Exploring a nanobody against a Romboutsia DUF327 protein

The target is a DUF327 domain-containing protein from Romboutsia: MKVRNIGLNKSINIESKGKKEKLDFEENFNQRNRLKNKEELEVYMKEIKNIGEKLVVTKNYSDIIDYKKAIKNYLKSAVDYVYSLNKDNSFWDRNYFTTVRTINEKLEAITRELIYEQKENISIASKIDEINGLLVDIYM

The starting binder is a nanobody, numbered sequentially along its chain: EVQLQASGGGLVQAGGSLRLSCAASRSISSFYSMGWYRQAPGKQRELVASIIRRGFIVYPDSVKGRFAISRDNAENTVYLQMNSLKPEDTAVYYCNTEDYDDNDFWGQGTQVTVSS

A model of the two together, with the target as the first chain:
Amino acid sequence: MKVRNIGLNKSINIESKGKKEKLDFEENFNQRNRLKNKEELEVYMKEIKNIGEKLVVTKNYSDIIDYKKAIKNYLKSAVDYVYSLNKDNSFWDRNYFTTVRTINEKLEAITRELIYEQKENISIASKIDEINGLLVDIYM
Amino acid sequence: EVQLQASGGGLVQAGGSLRLSCAASRSISSFYSMGWYRQAPGKQRELVASIIRRGFIVYPDSVKGRFAISRDNAENTVYLQMNSLKPEDTAVYYCNTEDYDDNDFWGQGTQVTVSS
């Protein structure tokens, strides 16, 4: 399995076909931006933490959509960063896949809670904290 | 499909200020994020400021406290107020938006030159 094609949940795939022309443009941008991926990862992590804190308070479905999008952007940048550092990443790839699967399971659990539970019964702070820890582990 | 028109660049003395504008061809409230990037000759493009749909704002440390991003949803415009400019801020500045379908849209760059 290629790491750059990791679907976040439900494996709504990340197509290369519909993004061919955008990939060519972004390839020029992203190749140059690759040298700052660690700083970019820290920026994305701040973004994820901020949205997660809001989600814990608001418990709104639209906030989980933003949370998932922020995580997806982080994961794309993390893959690019790790591949720019190392030629042989087979052990990292396996750990990455396992970690992303765990994140997806926690996101699905949060999503179900937001949809099916009364707001006073929703308790997602620990899952948000666990996701934050898993995301930090990805590039360490 | 989305056009971004960046403006407001120019030549300014160190310590001065500039305000960049980026007008979008459709409602900016529909994007996940809008932001500004910059690229100096021979350097990598770097993030300058990003504003997320819900008002979260992110700055790298190099500009925090000096630059301020804002938006006007009624005008479909994002602004970058740049204060206390330094020669190292000299670059081409690009505005960018990202939607929820992983599409990125980029404006033409606007040159900012800071002389000492």

None of these binders has been made or tested, and all structures and binding effects are computed predictions.

The template, meaning the best design so far, is initially the starting nanobody. Its Phe56, in CDR2, packs on the target's Asn50, while Tyr100, in CDR3, rests on Ile65 and hydrogen-bonds to Asp66. Do Phe56 to Lys and Tyr100 to Lys improve binding, or are they a liability? They are a predicted liability. The variant finds no reliable pose, perhaps because it trades two rings for positive charges near a lysine-rich surface.

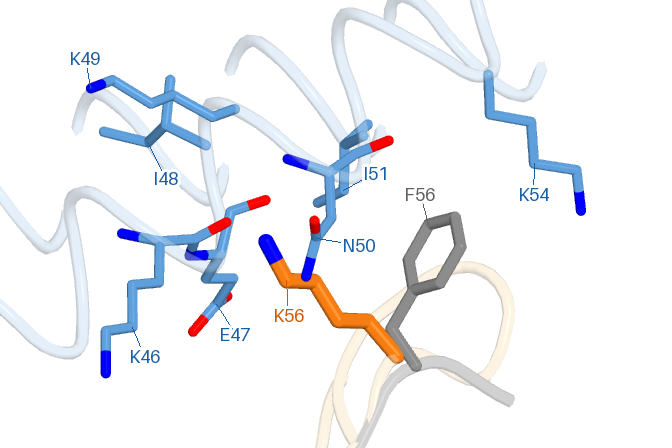
Phe56 to Lys, overlaid on the template's pose near target Glu47 and Asn50, with the old side chain gray, the new one orange and target residues blue. Only one of the repeated predictions is pictured each time, with dashes for its possible hydrogen bonds; the text goes by what most predictions agree on, which may be fewer bonds.

The binder's Tyr32, in CDR1, hydrogen-bonds to the target's Glu47 and packs against it, Asp66, Lys69 and Ala70. Should we expect Tyr32 to Arg, with Phe56 to Tyr, to boost binding? No, a decline is predicted, and the docking becomes uncertain. Arginine could pair with Glu47, but may not replace the ring's broad packing.

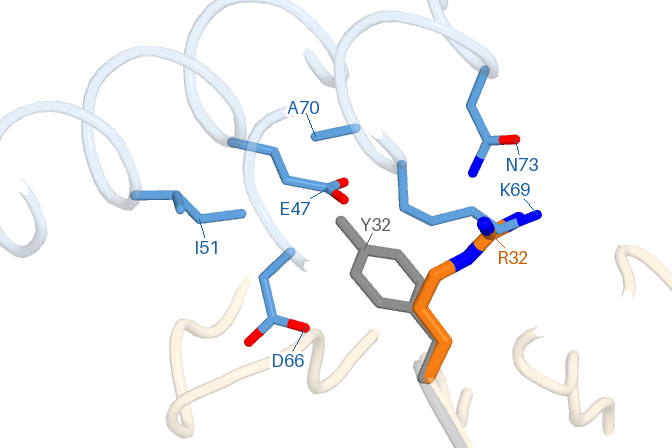
Tyr32 to Arg, overlaid near target Glu47, Asp66 and Lys69.

The binder's Val58, in CDR2, touches the target's Val43. Does combining Val58 to Leu with Tyr32 to Asp gain or lose affinity? It is predicted to lose affinity, with no settled binding mode. A short acid replacing the ring near target Glu47 and Asp66 may be repelled, although the bulkier leucine could also contribute.

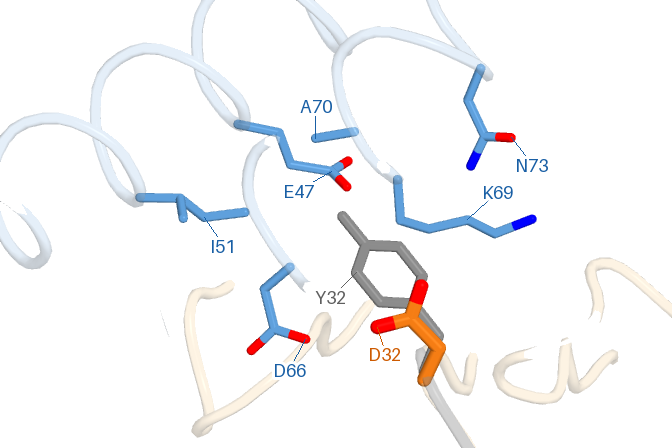
Tyr32 to Asp, overlaid near target Glu47 and Asp66.

In CDR3, the binder's Asp102 forms salt bridges with the target's Lys69, Lys72 and Lys76. Is a variant with Asp102 to Asn and Tyr100 to His better than the template? No, it is modelled as a poorer binder and cannot be placed reliably. Asparagine lacks the charge those lysines presumably favor, and histidine may not reach Asp66 as tyrosine does.

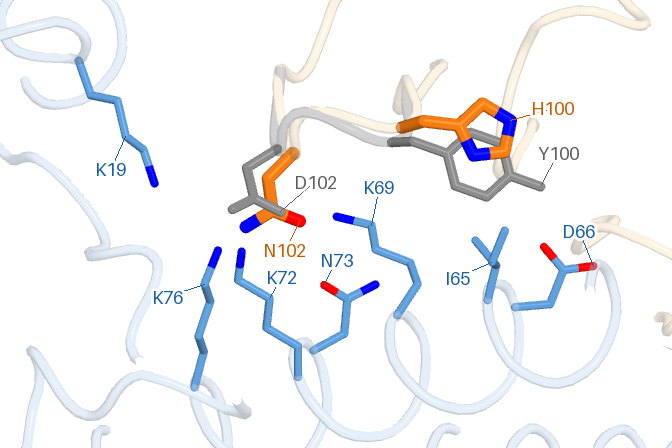
Asp102 to Asn and Tyr100 to His, overlaid near target Asp66, Lys69 and Lys72.

At the same two positions, do Tyr100 to Asn and Asp102 to Leu help or hurt? They are predicted to hurt, leaving the pose unresolved. Leucine cannot form salt bridges, and asparagine probably offers target Ile65 too little surface.

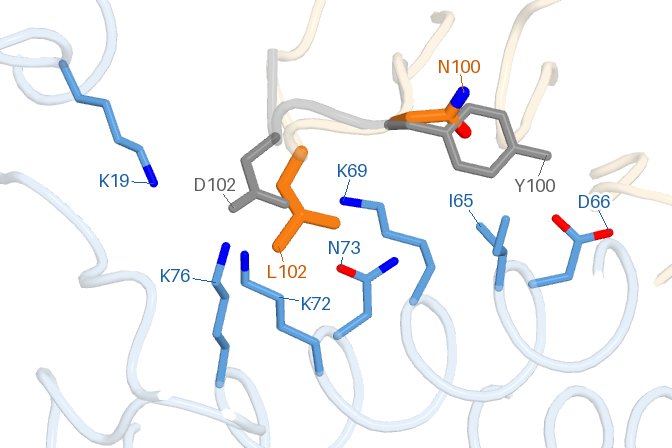
Asp102 to Leu and Tyr100 to Asn, overlaid near target Ile65, Lys69 and Lys72.

In CDR2, the binder's Arg53 pairs with the target's Asp66. Arg54 pairs with Asp63 and hydrogen-bonds to Ser62, but also presses against the like-charged target Lys54. Should Arg53 to Tyr and Arg54 to Gln strengthen binding? No, expect a decline, as no convincing complex is predicted. Removing both salt bridges together may cost more than these replacements return.

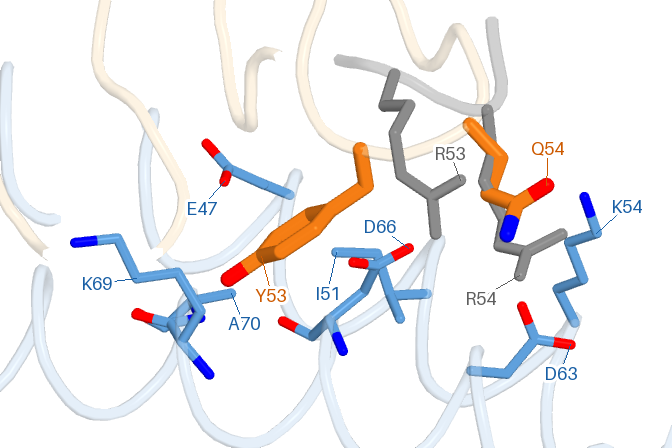
Arg54 to Gln and Arg53 to Tyr, overlaid near target Lys54, Asp63 and Asp66.

Does affinity rise or fall with Tyr32 to Phe, beside target Glu47, and Asp102 to Ala, facing the target's lysines? Predicted affinity falls, and the binder's placement is doubtful. The ring survives, but its hydrogen-bonding hydroxyl and the charge at 102 both disappear, and either loss could be responsible.

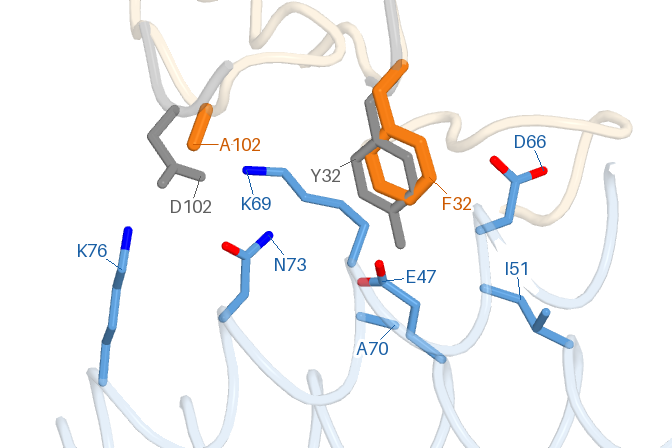
Tyr32 to Phe and Asp102 to Ala, overlaid near target Glu47, Lys69 and Lys76.

Would Phe56 to Ile, against target Asn50, and Tyr100 to Ser, against Ile65 and Asp66, make a better binder? No, a poorer one is predicted, without a dependable pose. Serine keeps a hydroxyl but has little reach, and isoleucine lacks a flat face, so packing probably suffers.

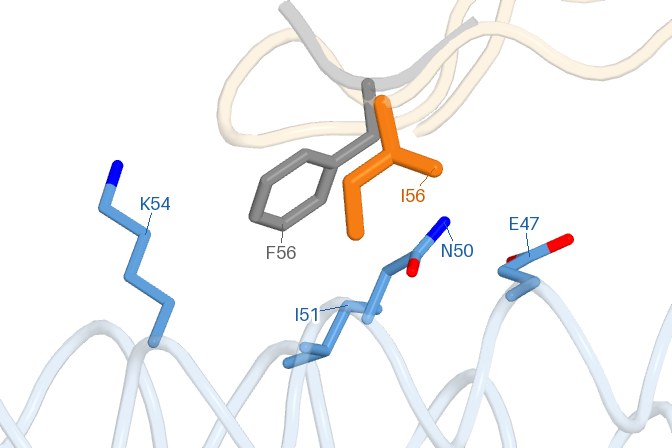
Phe56 to Ile, overlaid near target Glu47 and Asn50.

Is Tyr32 to Arg an asset or a liability when joined by Phe56 to Asn, replacing the rings at target Glu47 and Asn50? The pair is a computed liability, with no clear docking. Arg32 has now fared poorly with two different partners, which casts suspicion on it without isolating its effect.

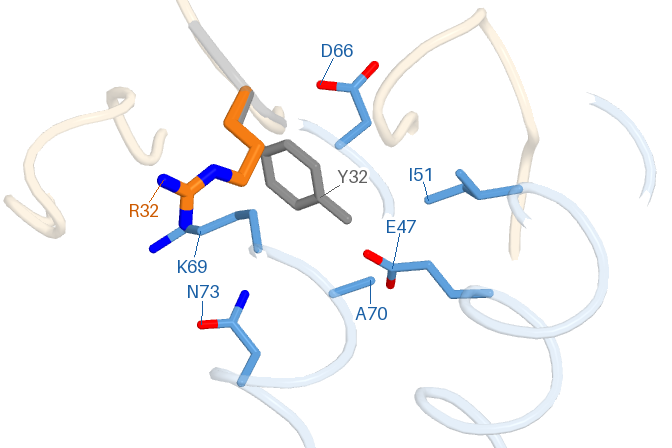
Tyr32 to Arg, overlaid near target Glu47, Lys69 and Ala70.

The binder's Glu98, in CDR3, packs and forms a salt bridge with the target's Lys69 and hydrogen-bonds to Asn73. Should Glu98 to Val, with Tyr32 to Glu, boost binding? No, the prediction is a decline, with no trustworthy pose. Valine can make neither polar interaction, and Glu32 would probably sit uncomfortably close to the target's acids.

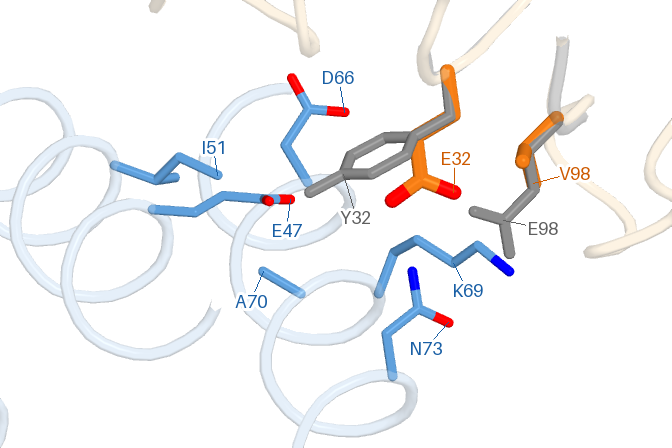
Tyr32 to Glu and Glu98 to Val, overlaid near target Glu47, Lys69 and Asn73.

The binder's Asp104, in CDR3, has no lasting contact with the target. Does Asp104 to Leu, together with Val58 to Glu, gain or lose affinity? It loses predicted affinity, and the complex is poorly defined. A charge may be unwelcome against the target's hydrophobic Val43, though an indirect effect from position 104 remains possible.

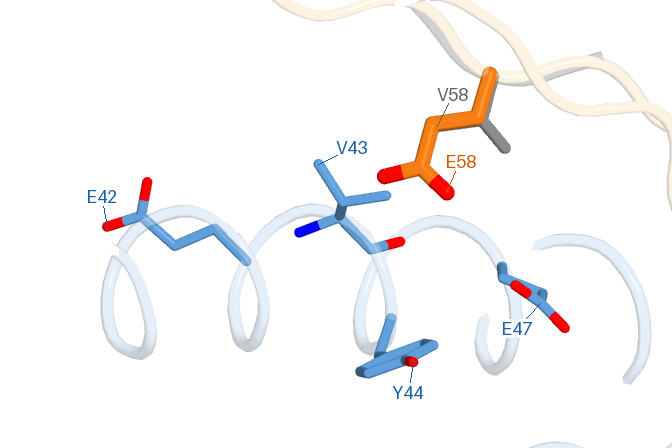
Val58 to Glu, overlaid near target Glu42, Val43 and Tyr44.

Is a variant with Tyr32 to Leu, at target Glu47, and Val58 to Ala, at Val43, the better binder? No, it is modelled as poorer, with an uncertain orientation. Both side chains shrink and the hydroxyl goes, suggesting that hydrophobicity alone is not enough here.

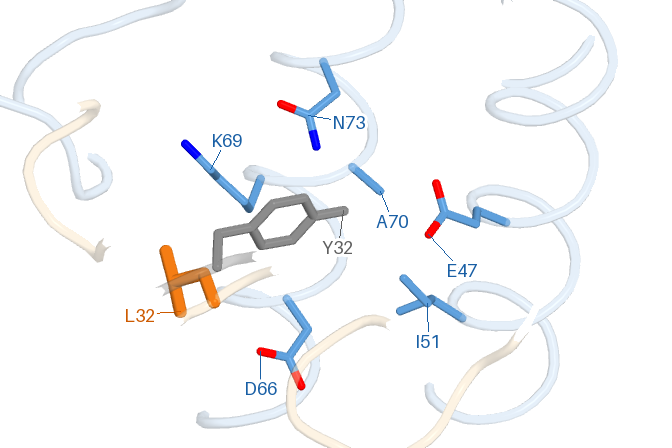
Tyr32 to Leu near target Glu47, Asp66 and Ala70.

In CDR3, the binder's Asp99 only grazes the target's Lys69, and Asn103 makes no consistent contact. Do Asp99 to Tyr and Asn103 to His help or hinder? They are predicted to hinder binding, and no firm pose emerges. The contacts do not explain this result.

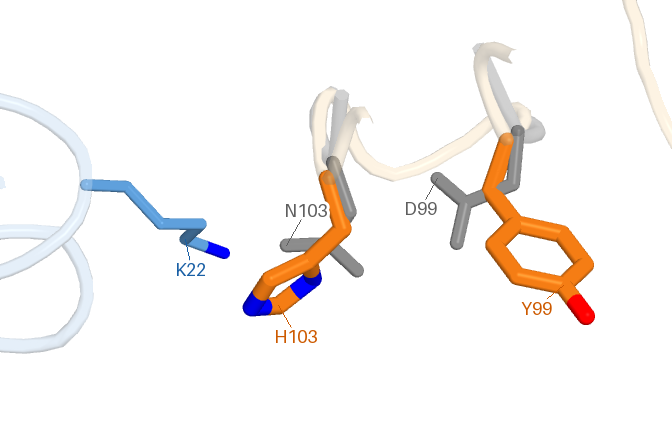
Asp99 to Tyr and Asn103 to His, overlaid with target Lys22 shown.

The binder's Arg54 still engages the target's Asp63 and Ser62 while crowding Lys54, and Asp104 has no steady partner. Should Arg54 to Tyr and Asp104 to Asn boost binding? Yes, a boost is predicted, and this variant becomes the template. The pose shifts, Tyr54 packs on target Lys54, and binder Ile52 gains contact with target Ile51. Relief of charge repulsion may help, but the variant with Gln54 also removed that charge, so the ring's packing or the retention of Arg53 may matter too. Asn104 has no steady contact either, and the two mutations cannot be credited separately.

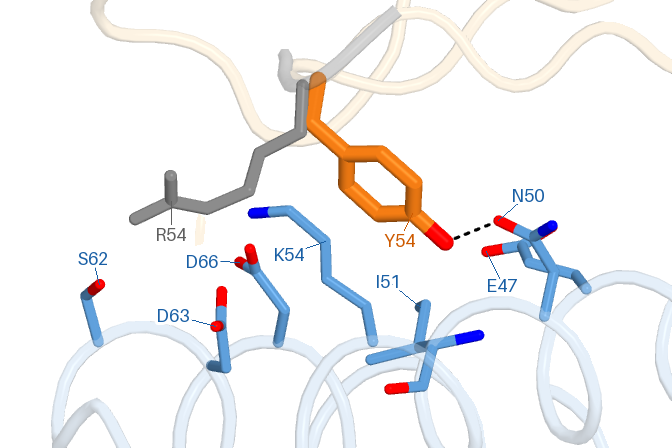
Arg54 to Tyr near target Lys54, Ser62 and Asp63.

In this template's CDR2, Ile52 packs on the target's Glu47 and Ile51, and Phe56 lies against Lys46, Glu47 and Asn50. Do Ile52 to Thr and Phe56 to Tyr gain or lose affinity? They bring a large predicted gain, and both are kept. Thr52 packs on Glu47 and hydrogen-bonds to it, while Tyr56 covers Val43, Lys46 and Glu47.

The pose shifts again. In the binder's framework, Tyr37 now packs on target Arg32 and Asn33, and Arg45 hydrogen-bonds to the backbone of Asn28. Meanwhile, binder Tyr32 and Arg53 let go of target Asp66, and Tyr54 leaves Lys54. A hydroxyl probably suits Glu47 better than isoleucine's hydrocarbon does, but neither mutation is isolated. Tyr56 also appeared in a losing variant with Arg32, so its value may depend on its neighbors.

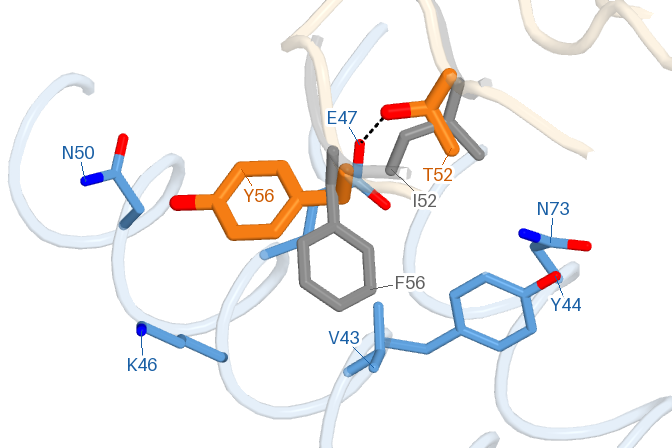
Phe56 to Tyr and Ile52 to Thr near target Val43, Lys46 and Glu47, with the old binder overlaid on the new pose.

The best design carries Ile52 to Thr, Arg54 to Tyr, Phe56 to Tyr and Asp104 to Asn, and is predicted to bind far better than the start, with a confidently modelled interface: EVQLQASGGGLVQAGGSLRLSCAASRSISSFYSMGWYRQAPGKQRELVASITRYGYIVYPDSVKGRFAISRDNAENTVYLQMNSLKPEDTAVYYCNTEDYDDNNFWGQGTQVTVSS

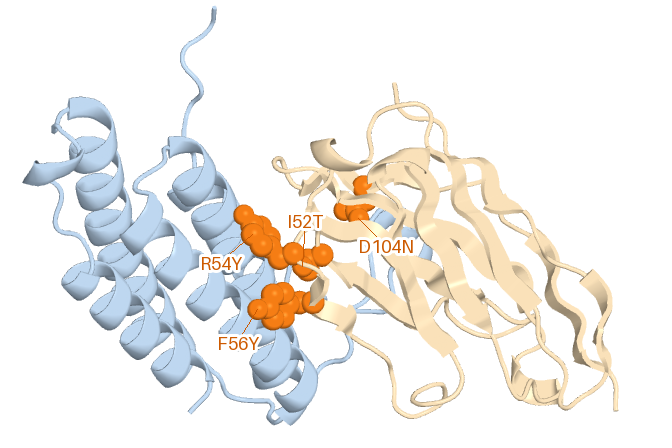
The final complex, with the target pale blue, the binder pale orange and the changed side chains as orange spheres.

On the target's helices, the predictions favor side chains that both pack and hydrogen-bond. Binder Tyr32 and Thr52 do this at Glu47, and Tyr54 and Tyr100 do it at Asp66, with Tyr54 also reaching Ile51 and Tyr100 covering Ile65. Position 56 appears to want an aromatic ring, and position 58 a compact hydrophobic residue against target Leu35, Val43 and Tyr44.

The target's basic residues favor acids, with binder Glu98 pairing with Arg32 and Lys69, and Asp102 with Lys69, Lys72 and Lys76. The framework also carries part of the interface, as Tyr37, Arg45, Leu47, Pro60 and Trp106 hold the target stretch from Asn28 to Leu35.

The predictions argue against replacing the binder's Tyr32, Val58 or Tyr100, neutralizing Glu98 or Asp102, or keeping a positive charge beside the target's Lys54. Because every variant pairs two mutations, these are tendencies rather than rules for single positions.